The target is a DUF930 domain-containing protein from the Brucella/Ochrobactrum group, possibly just one domain of it.

Target sequence: MFSLKKAARKFTLALSLATHVLMPLPLQSVTVAHSMDARVRSQLIRLDPLTRLEQRCNLEAMERITRENHHYDVDKVLAYAYSDPTIKSRGIQAQGAAMRSRGVWYKLSYSCRTKDNYLGIVSFNYNIGGVIPKKDWDHHYLVP

Starting minibinder: MKEFKITSFTIAVPKKEDLTPEEIEELERKAKEFYKKTGAEIELIYTGRRPGGMIPPTSKILD

Folding the sequences together gives this model.
């Protein structure tokens, strides 16, 4: 009197389909042009470590600010125009910096953290301040 | 992406009044040698300002 009807073959199989999709590995953001980076990298590594940190972060400032702010075209950054930066753990906080864009100097603050012997950027943040009057440029070592 | 542009590094060194003429000439000679070796320009700024007395000796700045 025992029947196996319980083996009810209905499995609505649960298409528990694995939606755990393997996201195909996206290309990392390592599409930097090798020839440009390789040349700049070879120039930076010839600087002493502290200078390399400063120059790498200044390059990042110029590139990032110009890219993110179309009315700026930053071609020079001085990390210590108004005060000395703070340096810790392969990072630099430049609270008294200045940037030049289209022949005008602006106050700048930035925070920069690096990796890979100061060549890679972990994080970069900035705040653009006011125009620096031309009469103040010499006092802050700002070239025209 | 952009046209070729010469890399330029602005590097703080001691104030001119704290350097001998010979030391100034050596810094400028090293800046020229750096350009010849690497293609990057060095702009020396005689500010006397670098973090925490971290201005390296003149002999080490560009070696």
């Amino acid at each position: 009197m025992f029947s196996l009807k319980k083996a009810a073959r209905k499995f609505t199989l649960a298409l528990s389909l694995a939606t755990h999709v393997l996201m195909p590995l996206p290309l990392q953001s390592v599409t930097v042009a090798h020839s440009m980076d390789a040349r700049v990298r070879s120039q930076l590594i010839r600087l002493d470590p502290l200078t390399r940190l400063e120059q790498r972060c200044n390059l990042e400032a110029m590139e990032r600010i110009t890219r993110e702010n179309h009315h700026y075209d930053v071609d020079k950054v001085l990390a210590y125009a108004y005060s000395d930066p703070t340096i810790k753990s392969r990072g630099i906080q430049a609270q008294g910096a200045a940037m030049r864009s289209r022949g005008v100097w602006y106050k700048l603050s930035y925070s920069c953290r690096t990796k890979d012997n100061y060549l890679g950027i972990v994080s970069f943040n900035y705040n653009i301040g006011g125009v620096i009057p031309k009469k103040d440029w010499d006092h802050h070592y700002l070239v025209p | 992406m952009k046209e070729f542009k010469i890399t330029s590094f602005t590097i703080a060194v001691p104030k001119k009044e704290d350097l001998t003429p010979e030391e100034i000439e050596e810094l400028e000679r090293k800046a020229k040698e750096f350009y010849k070796k690497t293609g990057a320009e060095i702009e020396l700024i005689y500010t006397g300002r670098r973090p925490g007395g971290m201005i390296p000796p003149t002999s080490k700045i560009l070696d």

Every structure and binding effect described here is a computer prediction, not a measurement.

## Candidate 1: A12N, E43M

Together, these two binder replacements are predicted to strengthen binding. N12 keeps alanine's contact with target Y80 and adds a hydrogen bond to target E54. M43 gives up a salt bridge with target K76 to lie against both K76 and V143, which may suit its flexible, nonpolar side chain. Both replacements carry forward into the baseline, the best design so far.

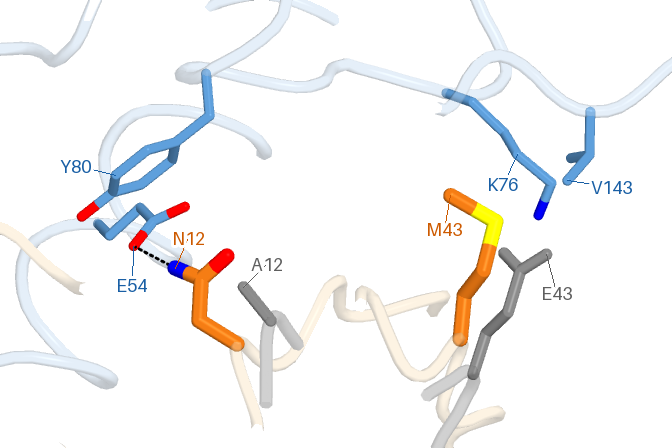
E43M and A12N, with old side chains in gray, new ones in orange, and target E54, K76, Y80 and V143 in blue. Here and below, any dashes link polar atoms that lie close in one sampled model; the text goes by what most predictions agree on, which may be fewer bonds.

## Candidate 2: N12A, A40L, I45Y, G52F

This set is expected to reduce affinity sharply, and no reliable pose emerges. Alanine cannot make N12's hydrogen bond to target E54, and tyrosine may be too large where I45 meets target L78 and Y141. The baseline stands.

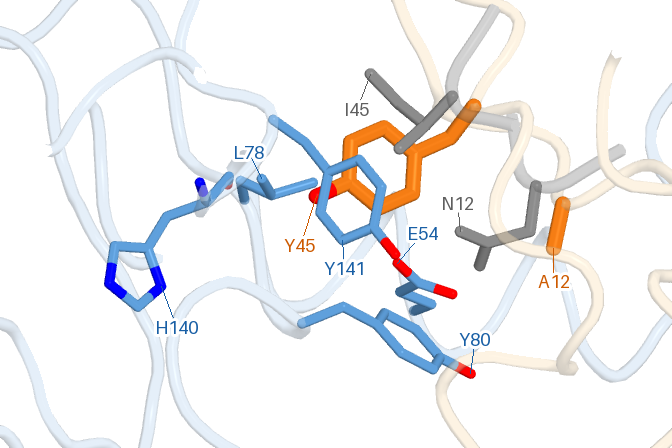
I45Y and N12A overlaid on the baseline pose, near target E54, L78, Y80 and Y141.

## Candidate 3: F9M, R50W

The pair is predicted to weaken binding greatly. Binder F9 nestles among target Q43, L44, L47, Q55 and L59, whereas methionine reaches only L47 and Q55. Tryptophan loses R50's salt bridge to target D48 and hydrogen bond to target T51, and the binder shifts. Either replacement could be responsible.

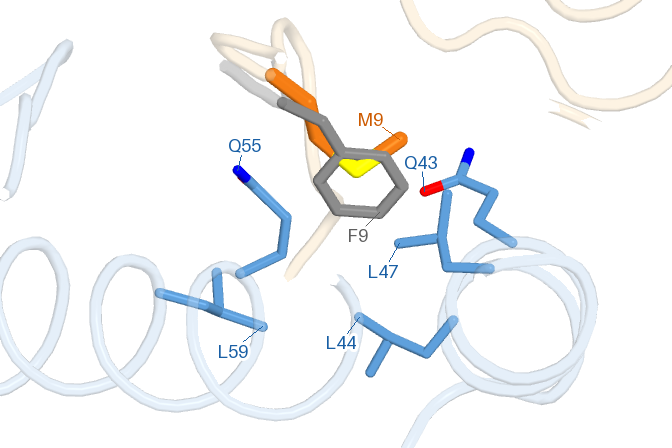
F9M among target Q43, L44, L47, Q55 and L59.

## Candidate 4: T7V, F9L, K37A, R50H

Much lower affinity is expected here, with no dependable pose. Valine lacks the hydroxyl that probably helps T7 hydrogen-bond to target R39 and Q43, while leucine may underfill the space occupied by the binder's F9 ring.

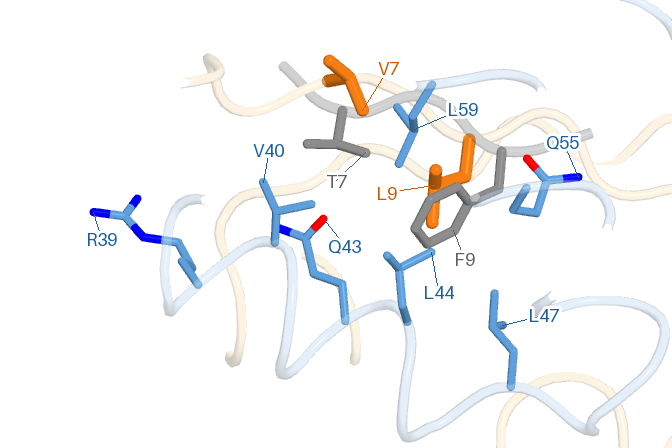
F9L and T7V near target R39, Q43, L47 and L59.

## Candidate 5: F4Q, K5E, R49G, R50K

These loop replacements are expected to enhance affinity. Binder position 5 trades a salt bridge with target D73 for a backbone hydrogen bond to target R39. The two arginines' salt bridges to target D84 and D48 disappear, but the K50 backbone now bonds to D84. Like F4, Q4 makes no lasting contact.

Nearby, binder T10 gains a hydrogen bond to the backbone of target V77, and binder I11 settles against target T51 and Q55. A better-seated strand may outweigh the lost salt bridges. All four replacements join the baseline.

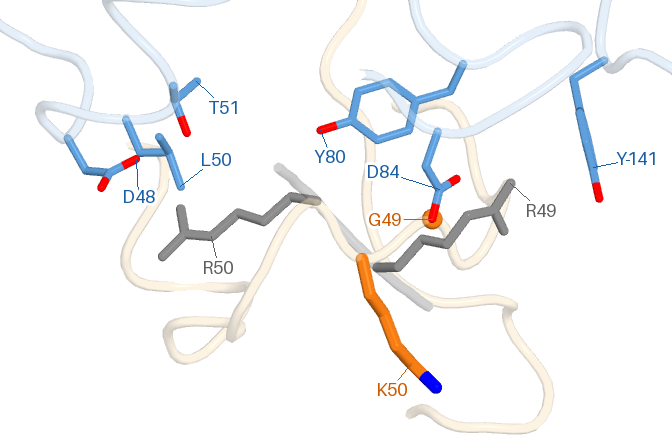
R50K and R49G near target D48, T51, Y80 and D84.

## Candidate 6: S8T, E41K, K60R, D63H

Compared with the new baseline, binding is predicted to weaken considerably. The binder moves, losing the hydrogen bond from S8 to target K76 and the backbone pairing of K60 with target D48. E41K also puts a positive charge near target K76, which may repel it.

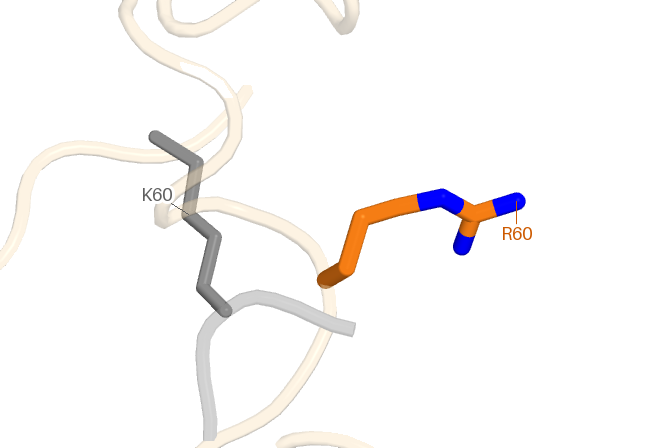
K60R, with the old binder overlaid on the new pose and no target residue close enough to draw.

## Candidate 7: T10P, E41W, K50R, S59N

The combination is expected to reduce affinity steeply and leaves the pose uncertain. Binder T10 hydrogen-bonds to target Q55 and V77. Proline has neither a hydroxyl nor a backbone NH, so it plausibly disrupts this strand.

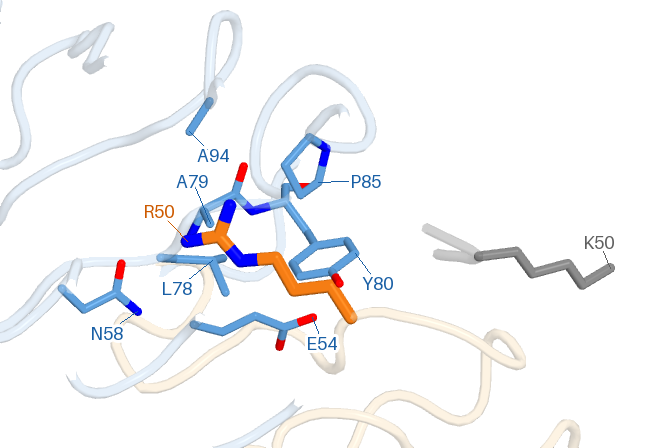
K50R overlaid on the baseline pose, near target E54, Y80 and P85.

## Candidate 8: F9R, T10R, I45Y, P51F

Far weaker binding is predicted, without a trustworthy pose. F9R brings a charge to the patch formed by target L44, L47 and L59, where burial is probably costly. P51F also puts a bulky ring where proline rests against target Y80 and I87.

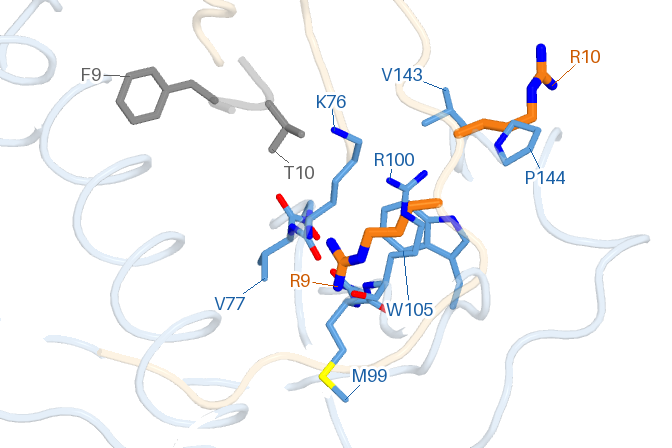
F9R and T10R overlaid on the baseline pose, near target K76, V77, L78 and W105.

## Candidate 9: T10V, N12A

These small strand replacements are predicted to weaken binding severely, and the binder cannot be placed reliably. Valine resembles threonine in shape, but without a hydroxyl it presumably loses the bond to the backbone of target V77. Alanine offers target Y80 less surface than N12 does.

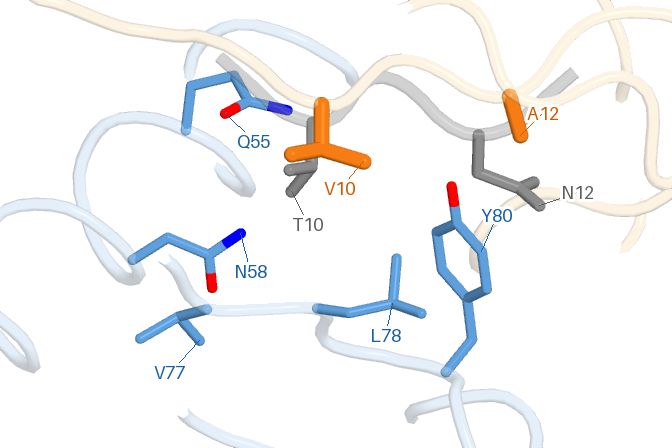
T10V and N12A near target Q55, V77 and Y80.

## Candidate 10: Q4Y, N12W, M43Q, I61F

Expected affinity falls substantially. W12 reaches target L78, W105 and Y141, Q43 on the binder hydrogen-bonds to target K76, and F61 meets target D48 and T51. However, the pose shifts, separating binder F9 from target L47 and binder T10 from target V77. The new contacts apparently do not compensate.

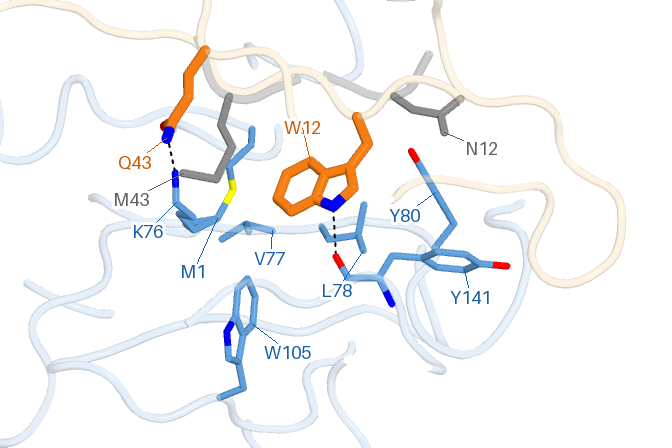
N12W and M43Q near target K76, L78, Y80, W105 and Y141.

## Candidate 11: F9S, K60E

This pair is expected to reduce affinity greatly, with no clear pose. Small, polar serine is unlikely to cover the target leucines as F9 does. K60E places a negative charge near target D48, a possible further penalty.

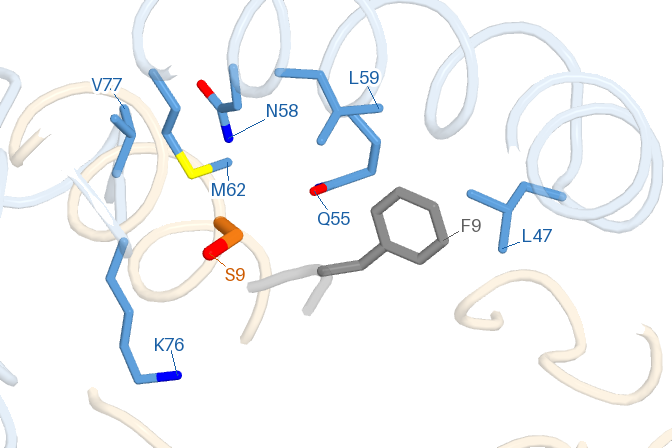
F9S overlaid on the baseline pose, near target L47, Q55 and L59.

## Candidate 12: F34Q, K50M, L62E, D63L

The prediction is much weaker binding. In the baseline, binder F34 and L62 both lean on target R46 and L47. In the shifted pose, Q34 bonds to the backbone of target R46, while E62 and L63 contact target D48. Lost nonpolar cover around target L47 may contribute.

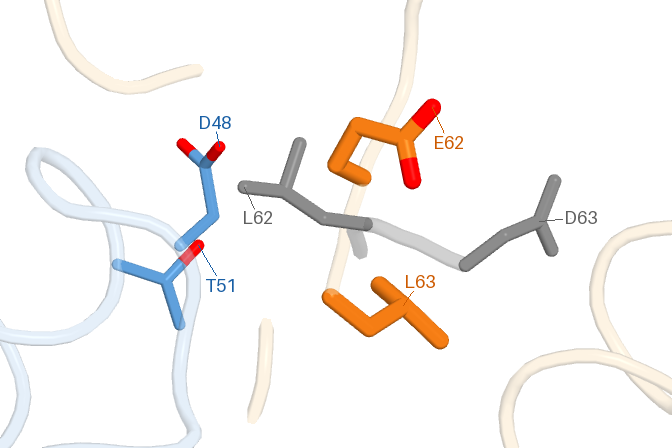
L62E and D63L near target D48 and T51, with the old binder overlaid on the new pose.

## Candidate 13: F9V, E41R

Affinity is expected to drop sharply, and no convincing pose appears. Valine is probably too short to span F9's site between target Q43 and L59, and binder R41 may repel target K76.

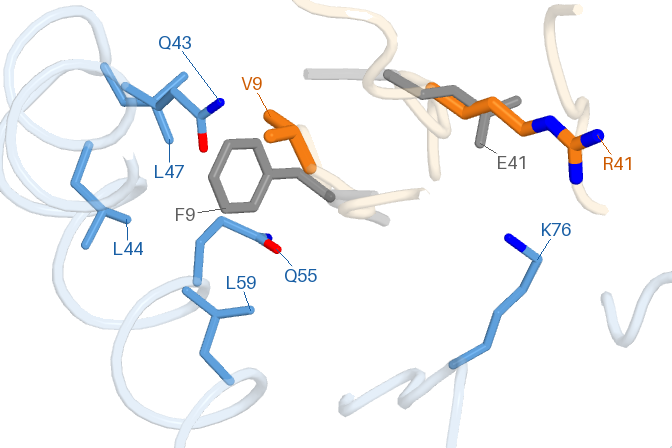
F9V and E41R overlaid on the baseline pose, near target Q43, L47, L59 and K76.

## Candidate 14: F9L, G49Q, P51W, K60H

These replacements are predicted to weaken binding markedly, leaving the pose unresolved. The binder loses its F9 ring, while the larger Q49 and W51 could crowd the loop beside target Y80, D84 and I87.

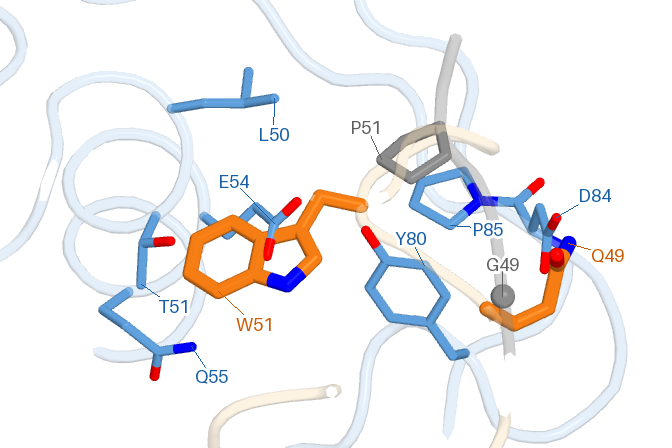
P51W and G49Q overlaid on the baseline pose, near target Y80, D84 and P85.

## Candidate 15: Q4R, E5G, F34Y, Y46R

A large loss of affinity is expected. Glycine may loosen the loop where E5 bonds to target R39, and F34Y adds a hydroxyl to a ring lying against target Q43, R46 and L47. Without a reliable pose, the cause remains unclear.

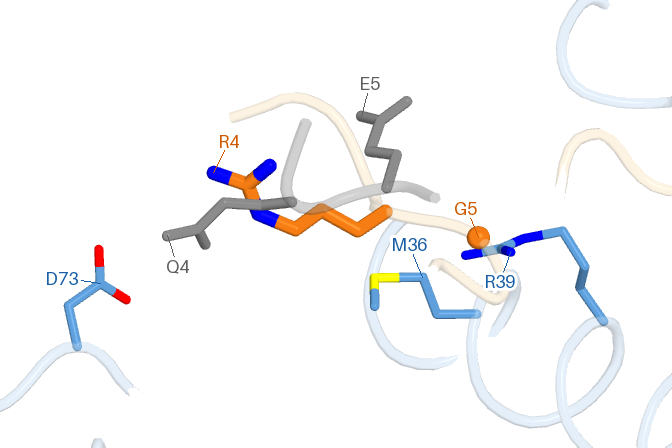
Q4R and E5G overlaid on the baseline pose, near target M36, R39 and D73.

## Candidate 16: T7W, F9Y, N12I, T47L

Binding is predicted to weaken greatly, with no settled pose. Tryptophan may disturb T7's hydrogen bond to target Q43. Tyrosine preserves a ring at binder position 9, but its hydroxyl may fit poorly among the target leucines.

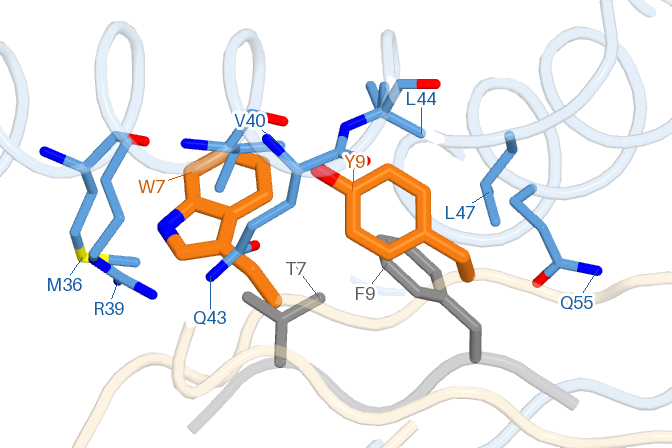
F9Y and T7W overlaid on the baseline pose, near target R39, Q43, L44 and L47.

## Candidate 17: E5K, K60I

The two replacements are expected to reduce affinity. I60 preserves the backbone pairing with target D48, but K5 loses E5's bond to target R39, perhaps through charge repulsion. Hydrogen bonds from binder S8 and T10 to target K76 and V77 also vanish.

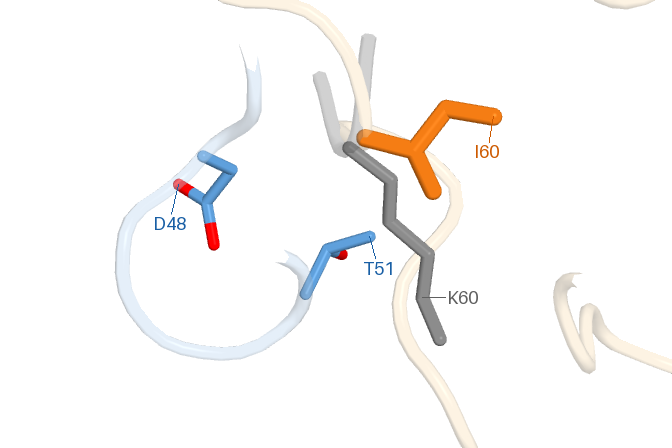
K60I beside target D48 and T51.

## Candidate 18: T47S, I61L

This conservative pair is predicted to weaken binding substantially. T47 touches target Y80 and Y141 and bonds to the latter through its backbone; serine retains only the packing against Y141. Binder position 61 just grazes the target either way, so threonine's missing methyl is the likelier cause. Binder T10 and K50 also lose their bonds to target V77 and D84.

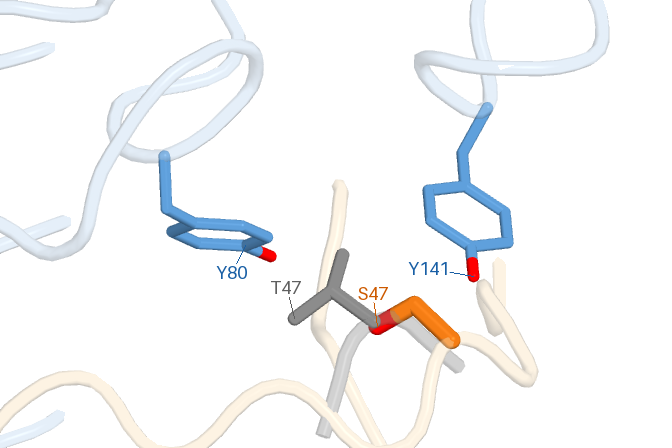
T47S beside target Y80 and Y141.

## Candidate 19: N12A, T47V, K60S, L62K

Together these are expected to reduce affinity steeply. A12 and V47 still meet target Y80, but the pose shifts, and S60 and K62 lose the tail's backbone bonds to target D48 and R46. Lysine may be unwelcome where L62 rests beside the target's positive R46.

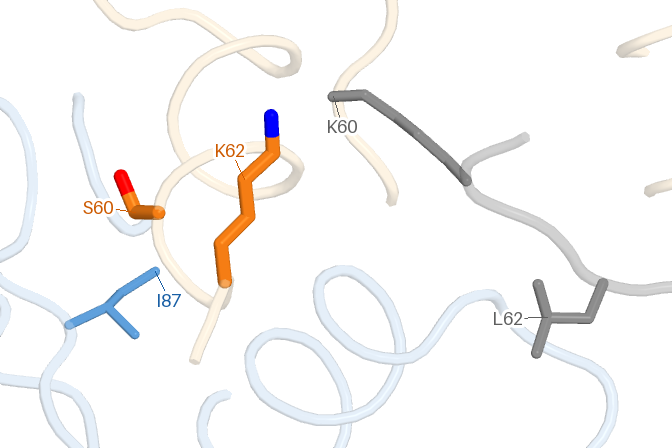
L62K and K60S with target I87, the old binder overlaid on the new pose.

## What this target wants

Candidate 5 is the best design overall, carrying F4Q, K5E, A12N, E43M, R49G and R50K. It is predicted to bind far more strongly than the starting design, through a confidently modelled interface.

Final sequence: MKEQEITSFTINVPKKEDLTPEEIEELERKAKEFYKKTGAEIMLIYTGGKPGGMIPPTSKILD

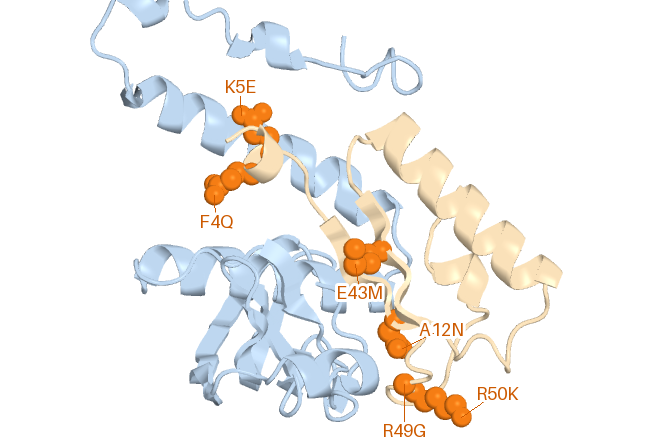
The final complex, with the target pale blue, the binder pale orange and side chains that differ from the start as orange spheres.

No replacement is tested alone, so preferences at individual positions are inferences. The predictions favor a binder strand with phenylalanine at 9, covering target L44, L47 and L59. Smaller, charged or hydroxyl-bearing substitutes there appear only in candidates with much weaker predicted binding. Around that ring, they favor small polar residues: binder T7, S8 and T10 hydrogen-bond to target Q43, K76 and V77, while binder N12 rests on target Y80.

Medium-sized side chains at binder M43, I45 and T47 cover target V143, L78, Y141 and Y80. Nonpolar binder F34 and L62 lie against target R46 and L47, with backbone bonds from binder positions 60 and 62 holding the tail.

Overall, the predictions favor close packing and backbone hydrogen bonds, even at the cost of salt bridges. They argue against removing the binder's T10 hydroxyl, trimming T47, putting a charge at position 62, or adding bulky rings at positions 12, 45 and 51.